The target was a polymerase beta nucleotidyltransferase domain-containing protein from Gammaproteobacteria.

Target sequence: MDIEEAATIVAKWAEQKKEISKVQFFGSRVKGTHTSESDLDVAIELVSNLDESGGLSIWMRSSDLWTEELNALLPCDVQAEWDDGENTDIINSGLLEARMLVYEKI

Starting nanobody, numbered sequentially along the chain: EVQLVESGGGLVQTGDSLRLSCAASGSLEGVRIEAWFRQAPGKQRELVARVNSEGKPSYADFAKVRFTISRDTAKQTVYLQMSSLRPEDTAVYYCAVVKRRGGYWGQGTQVTVSS

Backbone model:
Amino acid sequence: MDIEEAATIVAKWAEQKKEISKVQFFGSRVKGTHTSESDLDVAIELVSNLDESGGLSIWMRSSDLWTEELNALLPCDVQAEWDDGENTDIINSGLLEARMLVYEKI
Amino acid sequence: EVQLVESGGGLVQTGDSLRLSCAASGSLEGVRIEAWFRQAPGKQRELVARVNSEGKPSYADFAKVRFTISRDTAKQTVYLQMSSLRPEDTAVYYCAVVKRRGGYWGQGTQVTVSS
Repeated sequence: MDIEEAATIVAKWAEQKKEISKVQFFGSRVKGTHTSESDLDVAIELVSNLDESGGLSIWMRSSDLWTEELNALLPCDVQAEWDDGENTDIINSGLLEARMLVYEKI
Repeated sequence: EVQLVESGGGLVQTGDSLRLSCAASGSLEGVRIEAWFRQAPGKQRELVARVNSEGKPSYADFAKVRFTISRDTAKQTVYLQMSSLRPEDTAVYYCAVVKRRGGYWGQGTQVTVSS
């Protein structure tokens, strides 16, 4: 499965989640430095105005289930990370280096 | 793997203060957020306060004036100092940790504020 096929699957999945505002791929599979055994790195932005936690409550409640769902849909291991727009230095560095927009809520 | 144990809850009177503690065991390498949540009977769990990896605190509106989150990195412990407690603060208080690729909850500690 190439990255564009994965993007189509993940976009359909994300569209069904009212909590998700944006999904991007980053990491080795976007840079083309990956192997067949590399993880798929997925950055997820959340709709922050659904509660007063800025998305933290949603992430804590949903991230394990969402990772399980994505792993069931894709042939590679998914590493899902919350992009909270703040001090997430690892995810921000990865997105600056290479990113692929997969889904954005209209 | 991280395990979190809250303590310091109890029965107090309106206007009292309490300090809650959250002791973490296991590695906190890669911790992004440490937080306190609370859940009153019949309500959803709600954020009280959080602190990021740089030590910057953030509070829910109801907590901004009366509550303080702090961290002792040497003890791997996060505190919630609560003052001017009110009956509406009655809840189970949970600590939470977000690492790079995981989220962890403690078991909770009960705070009951009588009038």

All structures and effects described here were computed by a structure prediction model, and real binding may differ.

The first design changed the binder's valine 97 to leucine and glycine 103 to isoleucine, both in CDR3. Predicted binding was unchanged. Ile103 lay against the target's Trp59 and Met60, where glycine had only grazed Met60, while Leu97 lost valine's faint contact with that methionine. The added hydrophobic contact brought no net gain, and the starting sequence remained the baseline.

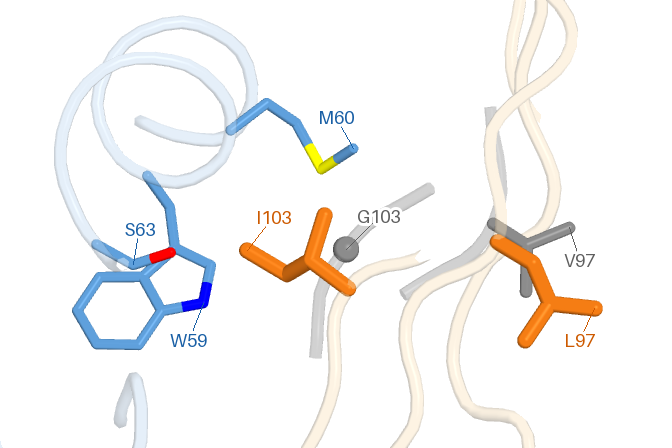
Glycine 103 to isoleucine and valine 97 to leucine near the target's Trp59, Met60 and Ser63, with old side chains gray, new ones orange and target residues blue. Throughout, dashed lines are the polar contacts of just the one model drawn; the text follows the consensus of the predictions, so the two can differ.

Changing arginine 32 to glycine in CDR1 and asparagine 52 to glutamine in CDR2 was predicted to diminish binding. Arg32 had hydrogen-bonded to the backbone of the target's Trp82 and rested on Thr88, and glycine did neither. The binder's Arg101 also lost its salt bridge to the target's Glu81. Gln52 gained a hydrogen bond to the target's Asn87, which apparently could not offset these losses. Both changes were dropped.

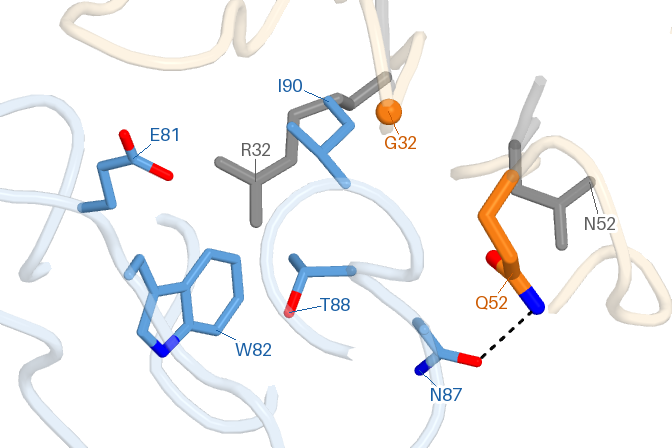
Arginine 32 to glycine and asparagine 52 to glutamine, with the target's Glu81, Trp82, Asn87 and Thr88.

A design with isoleucine 33 to tryptophan and alanine 35 to isoleucine in CDR1, plus glutamate 54 to serine in CDR2, ranked worse. The model could not place this binder with confidence, so its contacts offered no explanation. Ile33 had fitted against the target's Leu56 and Trp82, with Ala35 just reaching Leu56, and larger side chains may have crowded that spot. The baseline was retained.

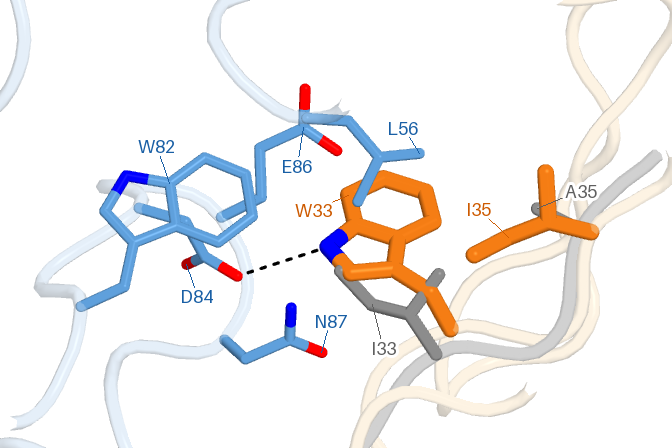
Isoleucine 33 to tryptophan and alanine 35 to isoleucine, near the target's Leu56 and Trp82.

Glycine 103 to alanine, made alone, was predicted to stabilize the complex. The new methyl group sat against the target's Met60, and nearby the binder's Ala96 gained contact with Met60 and Val98 with Trp59. A small nonpolar group probably helped CDR3 settle onto this hydrophobic helix face. The bulkier isoleucine had brought no gain, though it had been paired with another change. This design became the baseline.

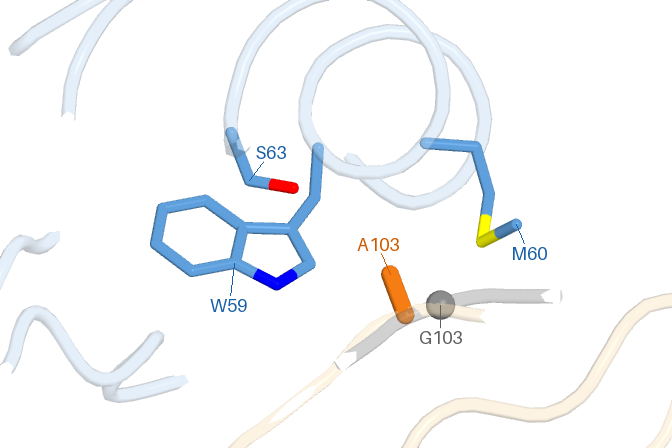
Glycine 103 to alanine beside the target's Trp59, Met60 and Ser63.

With arginine 101 to tyrosine in CDR3, predicted binding stayed about the same. Tyrosine kept arginine's contact with the target's Gln79 and Glu81 but gave up the salt bridges to Asp41 and Glu81. Those charge pairs therefore seemed dispensable here, perhaps because the ring covered the strand surface well enough to compensate. The baseline kept arginine.

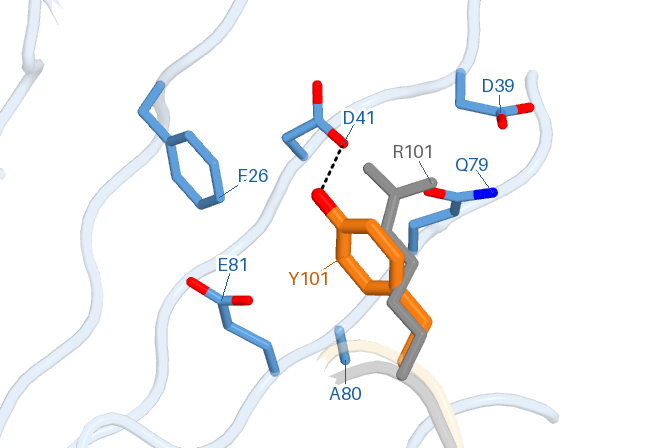
Arginine 101 to tyrosine, with the target's Asp39, Asp41, Gln79 and Glu81.

Next came arginine 32 to glutamine and, in CDR3, arginine 100 to tyrosine. The predicted effect was positive. Gln32 preserved the hydrogen bond to the backbone of the target's Trp82, replaced a salt bridge to Asp84 with a hydrogen bond, and leaned on Thr88. Tyr100 gave up a salt bridge to the target's Glu81 but still covered Glu81 and Ile90, a partly nonpolar surface plausibly suited to a ring.

Elsewhere, the binder's Asn52 gained a hydrogen bond to the target's Glu86, and Arg101 gained a salt bridge to the target's Asp39 and a backbone hydrogen bond with Glu81. Neither change could be credited alone, and both entered the baseline.

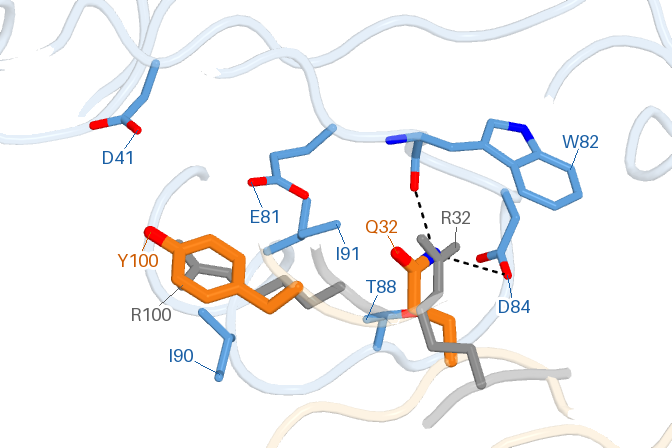
Arginine 100 to tyrosine and arginine 32 to glutamine, with the target's Glu81, Trp82, Asp84, Thr88 and Ile90.

Glutamate 34 to methionine in CDR1, together with glutamate 54 to tyrosine and proline 57 to lysine in CDR2, was predicted to boost binding. Positions 34 and 57 had no stable target contact before or after. Position 54 exchanged a hydrogen bond to the target's Asn87 for packing against Asp89. The binder's Gln32 left the target's Trp82 and Asp84 to hydrogen-bond with the backbone of Asp89 and Ile90, and Ile33 lost contact with the target's Leu56.

The new arrangement of Gln32, or less negative charge facing an acidic target, might explain the gain, but the contributions could not be separated. All three changes were carried forward.

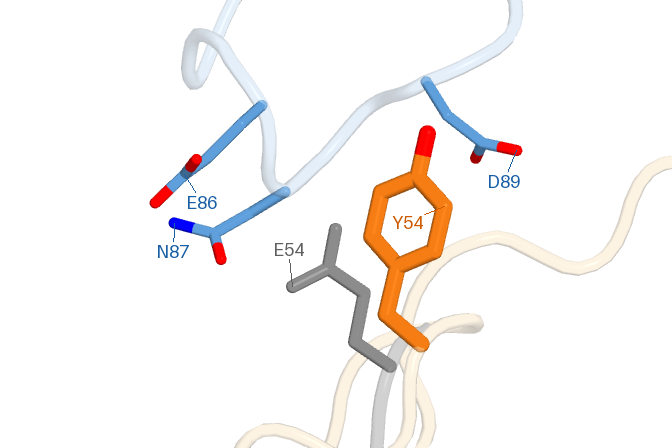
Glutamate 54 to tyrosine near the target's Glu86, Asn87 and Asp89.

Predicted binding was reduced by glycine 30 to alanine in CDR1 with arginine 50 to tyrosine and tyrosine 54 to valine in CDR2. Tyr50 still touched the target's Leu56 but lacked arginine's salt bridge to Asp84 and hydrogen bond to the target's Ser53 backbone. Val54 did not reach the target's Asp89, and the binder's Gln32 lost its backbone bond to Ile91. These losses probably outweighed new nonpolar contacts, including that of Ala30 with the target's Ile90. The baseline stood.

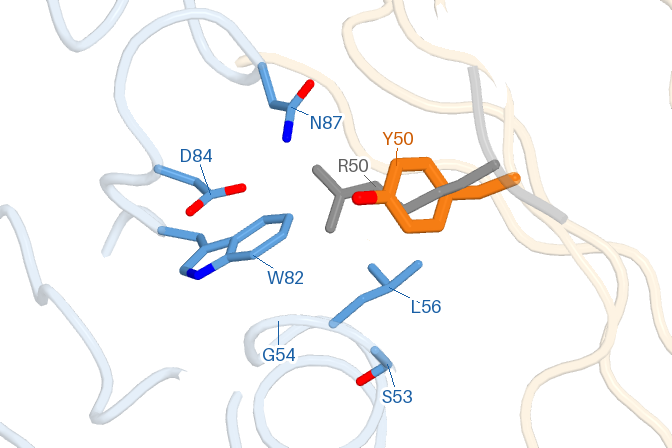
Arginine 50 to tyrosine among the target's Ser53, Leu56, Trp82 and Asp84.

Lysine 99 to arginine in CDR3 had no appreciable predicted effect. Both side chains were positive and only brushed the target's Glu81, so the interface had little to respond to. Lysine was retained.

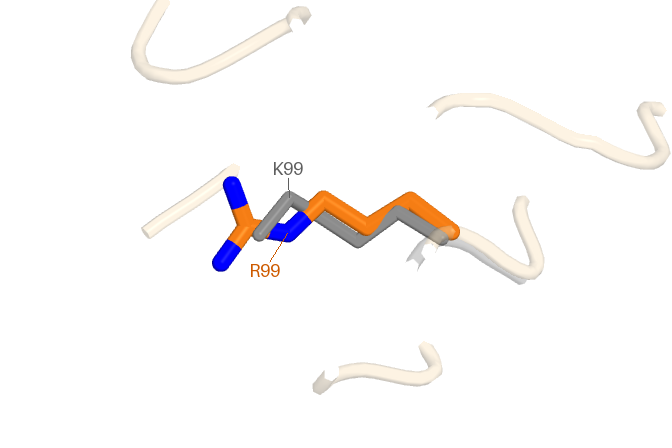
Lysine 99 to arginine, with no target residue close enough to be drawn.

The single change of glutamine 32 to asparagine was predicted to destabilize the complex. Gln32 had hydrogen-bonded to the backbone of the target's Asp89, Ile90 and Ile91 while lying against Thr88 and Ile90. Asparagine merely touched Asn87 and Thr88. It carries the same amide on a chain one carbon shorter, so reach was the likely problem. A hydrogen bond to the target's Asp89 also passed from the binder's Ser53 to Tyr54. Glutamine stayed in the baseline.

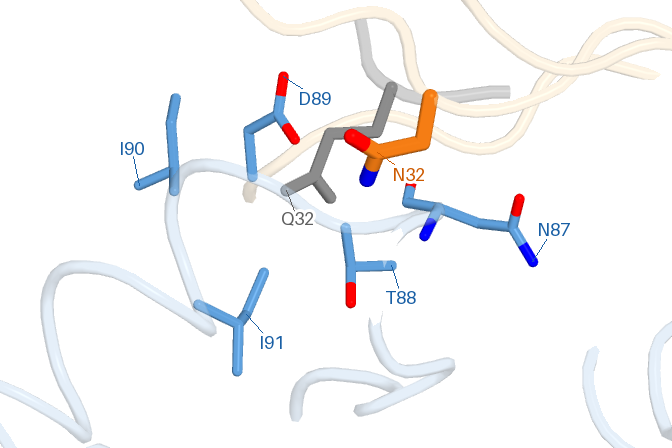
Glutamine 32 to asparagine beside the target's residues Asn87 to Ile91.

After serine 53 to glycine and tyrosine 54 to glutamate in CDR2, the design ranked level with the baseline. Ser53's hydrogen bond and Tyr54's packing, both with the target's Asp89, disappeared, as did Gln32's bond to the target's Ile91 backbone. The contacts did not explain this tolerance, but it suggested that the CDR2 tip contributed little. The changes were not adopted.

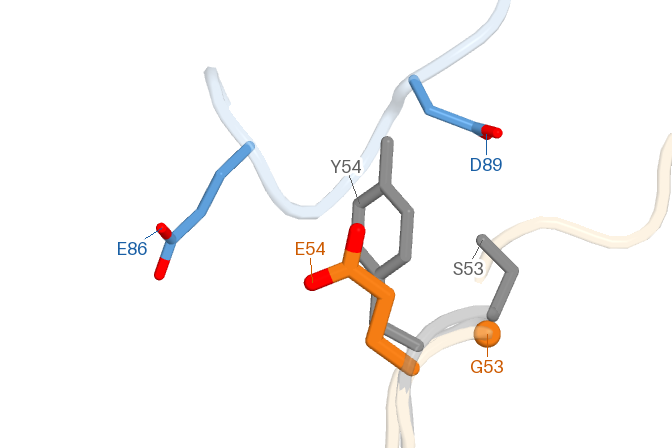
Tyrosine 54 to glutamate and serine 53 to glycine near the target's Glu86 and Asp89.

Glycine 30 to tryptophan, glutamine 32 to tyrosine and asparagine 52 to histidine together had a negative predicted effect. Trp30 reached the target's Ile90, and His52 maintained the hydrogen bond to Asn87. Tyr32, however, touched the target's Asn87 and Thr88 without any of glutamine's backbone bonds, a likely cost given the result with asparagine. The binder's Arg50 also lost its salt bridge to the target's Asp84. None of the changes was kept.

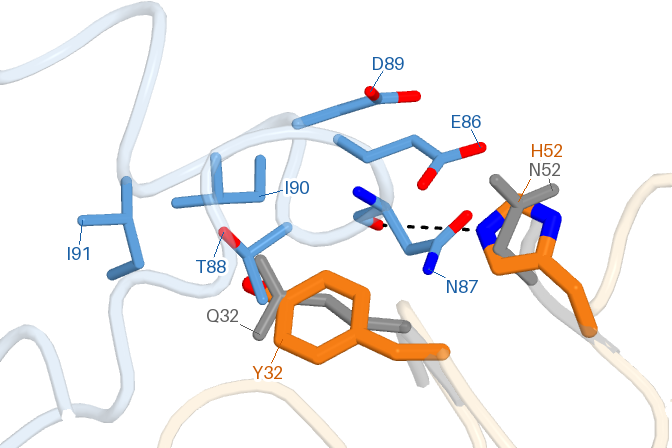
Glutamine 32 to tyrosine and asparagine 52 to histidine along the target's residues Glu86 to Ile91.

Combining glutamine 32 to asparagine, valine 98 to glutamate in CDR3 and arginine 101 to tyrosine was predicted to diminish binding sharply. Asn32 again lacked the backbone bonds, and Tyr101 gave up salt bridges to the target's Asp39 and Asp41. Val98 had rested on the target's Trp59, whereas Glu98 lay among Leu56, Trp59, Met60 and Trp82. Despite the extra contact, burying a charge in hydrophobic surroundings is costly. Since Asn32 alone had done less harm and Tyr101 had earlier been neutral, Glu98 probably deepened the loss. The baseline held.

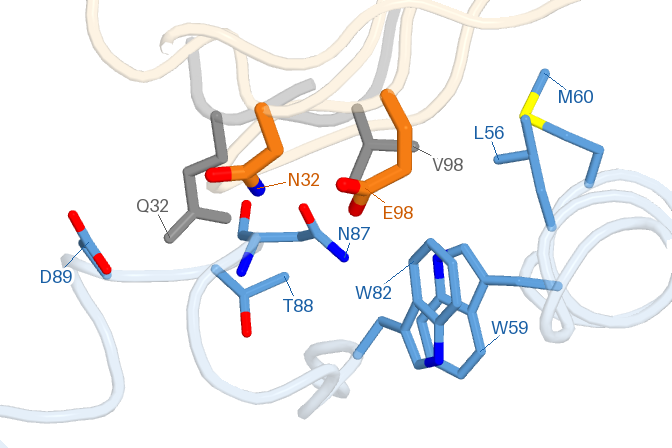
Glutamine 32 to asparagine and valine 98 to glutamate, with the target's Leu56, Trp59, Met60, Trp82, Asn87 and Thr88.

With tyrosine 100 to asparagine and tyrosine 104 to threonine in CDR3, the design ranked far worse. Tyr100 had spanned the target's Glu81, Ile90 and Ile91, but the small, polar asparagine reached only Ile90. The binder's Arg101 traded its backbone bond with the target's Glu81 for a salt bridge. Position 104 only skimmed the target's Met60 in either form, which pointed to position 100 as the likelier cause. Both tyrosines were retained.

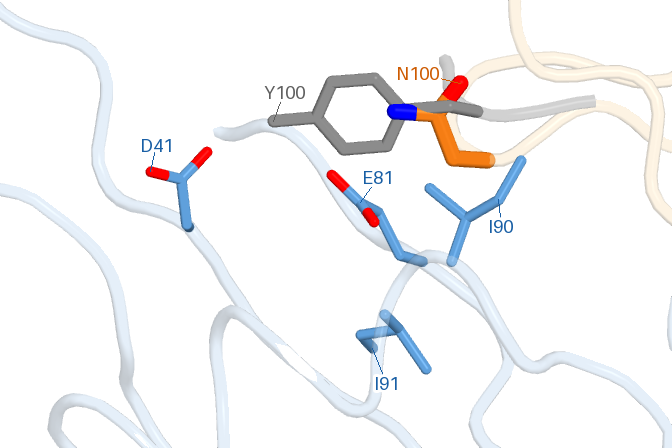
Tyrosine 100 to asparagine, with the target's Asp41, Glu81, Ile90 and Ile91.

Asparagine 52 to serine with tyrosine 100 to lysine left predicted binding greatly reduced. Ser52 lost the hydrogen bond to the target's Asn87. Lys100 formed a salt bridge with the target's Glu81 and touched Ile90 but missed Ile91. Backbone bonds from the binder's Gln32 and Arg101, to the target's Asp89 and Glu81 respectively, also disappeared. A flexible charged chain seemed a poor substitute for the ring, although Ser52 may have shared the blame. The pair was discarded.

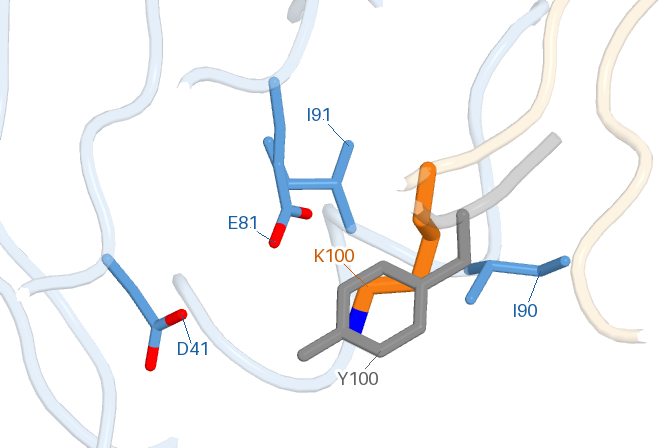
Tyrosine 100 to lysine beside the target's Asp41, Glu81, Ile90 and Ile91.

For tyrosine 54 to isoleucine and tyrosine 100 to histidine, the predicted effect was strongly negative. Ile54 lost contact with the target's Asp89, a loss that had been tolerated before. His100 hydrogen-bonded to the target's Glu81 and touched Ile90, but no longer met Ile91. Its smaller, more polar ring probably covered this surface less well. The baseline was left as it was.

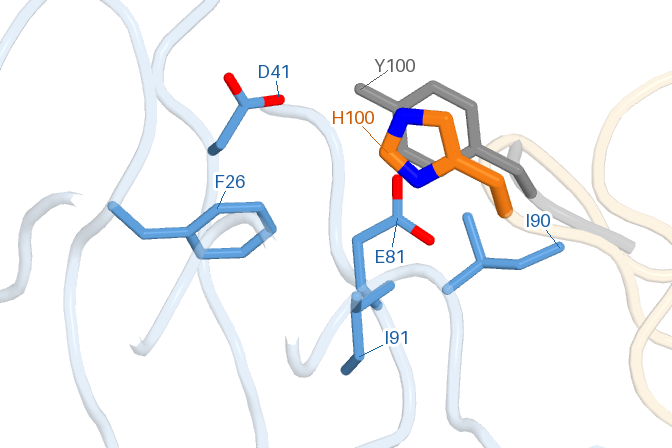
Tyrosine 100 to histidine, with the target's Phe26, Glu81, Ile90 and Ile91.

A design with glutamate 29 to alanine in CDR1, serine 58 to glutamate in CDR2 and tyrosine 100 to arginine ranked worse. Positions 29 and 58 had little or no target contact. Arg100 spanned the target's Glu81, Ile90 and Ile91 and added a salt bridge to Glu81. However, the binder's Arg101 lost its backbone bond with that glutamate, and Asn52 lost its hydrogen bond to the target's Asn87. Keeping contact with Ile91 may explain why the drop was milder than with the other replacements for Tyr100. These changes were also set aside.

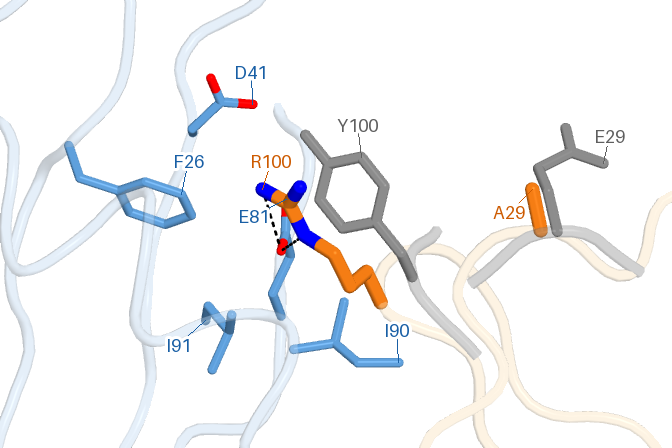
Tyrosine 100 to arginine and glutamate 29 to alanine, with the target's Asp41, Glu81, Ile90 and Ile91.

The best design overall carried arginine 32 to glutamine, glutamate 34 to methionine, glutamate 54 to tyrosine, proline 57 to lysine, arginine 100 to tyrosine and glycine 103 to alanine. It ranked far better than the start, with a confidently predicted interface.

Final sequence: EVQLVESGGGLVQTGDSLRLSCAASGSLEGVQIMAWFRQAPGKQRELVARVNSYGKKSYADFAKVRFTISRDTAKQTVYLQMSSLRPEDTAVYYCAVVKYRGAYWGQGTQVTVSS

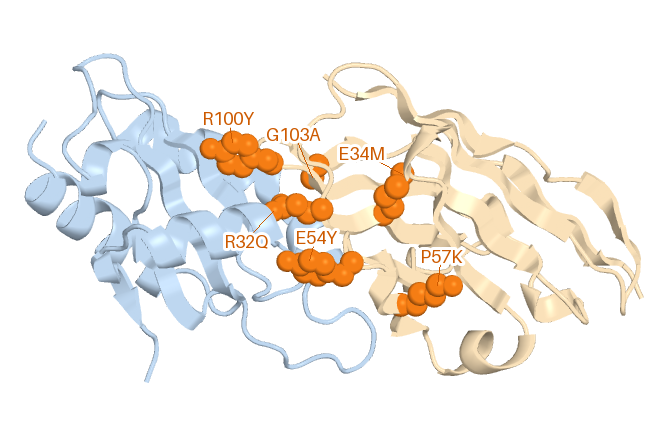
The whole final complex, with the target pale blue, the binder pale orange and side chains that differ from the start as orange spheres.

Against this target, the predictions favored glutamine at binder position 32, long enough to hydrogen-bond with the target's backbone from Asp89 to Ile91, and a large aromatic ring at position 100 across the target's Glu81, Ile90 and Ile91. They also favored nonpolar cover for the hydrophobic patch formed by the target's Leu56, Trp59, Met60 and Trp82. The binder supplied this with Ile33, Ala96, Val98, a small alanine at 103, and framework residues Phe37 and Trp105.

Around that core, the better designs kept the binder's Arg50 and Asn52, which ended up bonded to the target's Asp84 and Asn87, though neither was tested alone. Positions 53, 54, 99 and 101 tolerated some changes. The predictions disfavored shorter or aromatic side chains at 32, smaller or charged ones at 100 and, less certainly, a buried charge at 98 or extra bulk at 33 and 35. Although the target surface was acidic, added salt bridges did not make up for lost packing and backbone hydrogen bonds in the modelled complexes.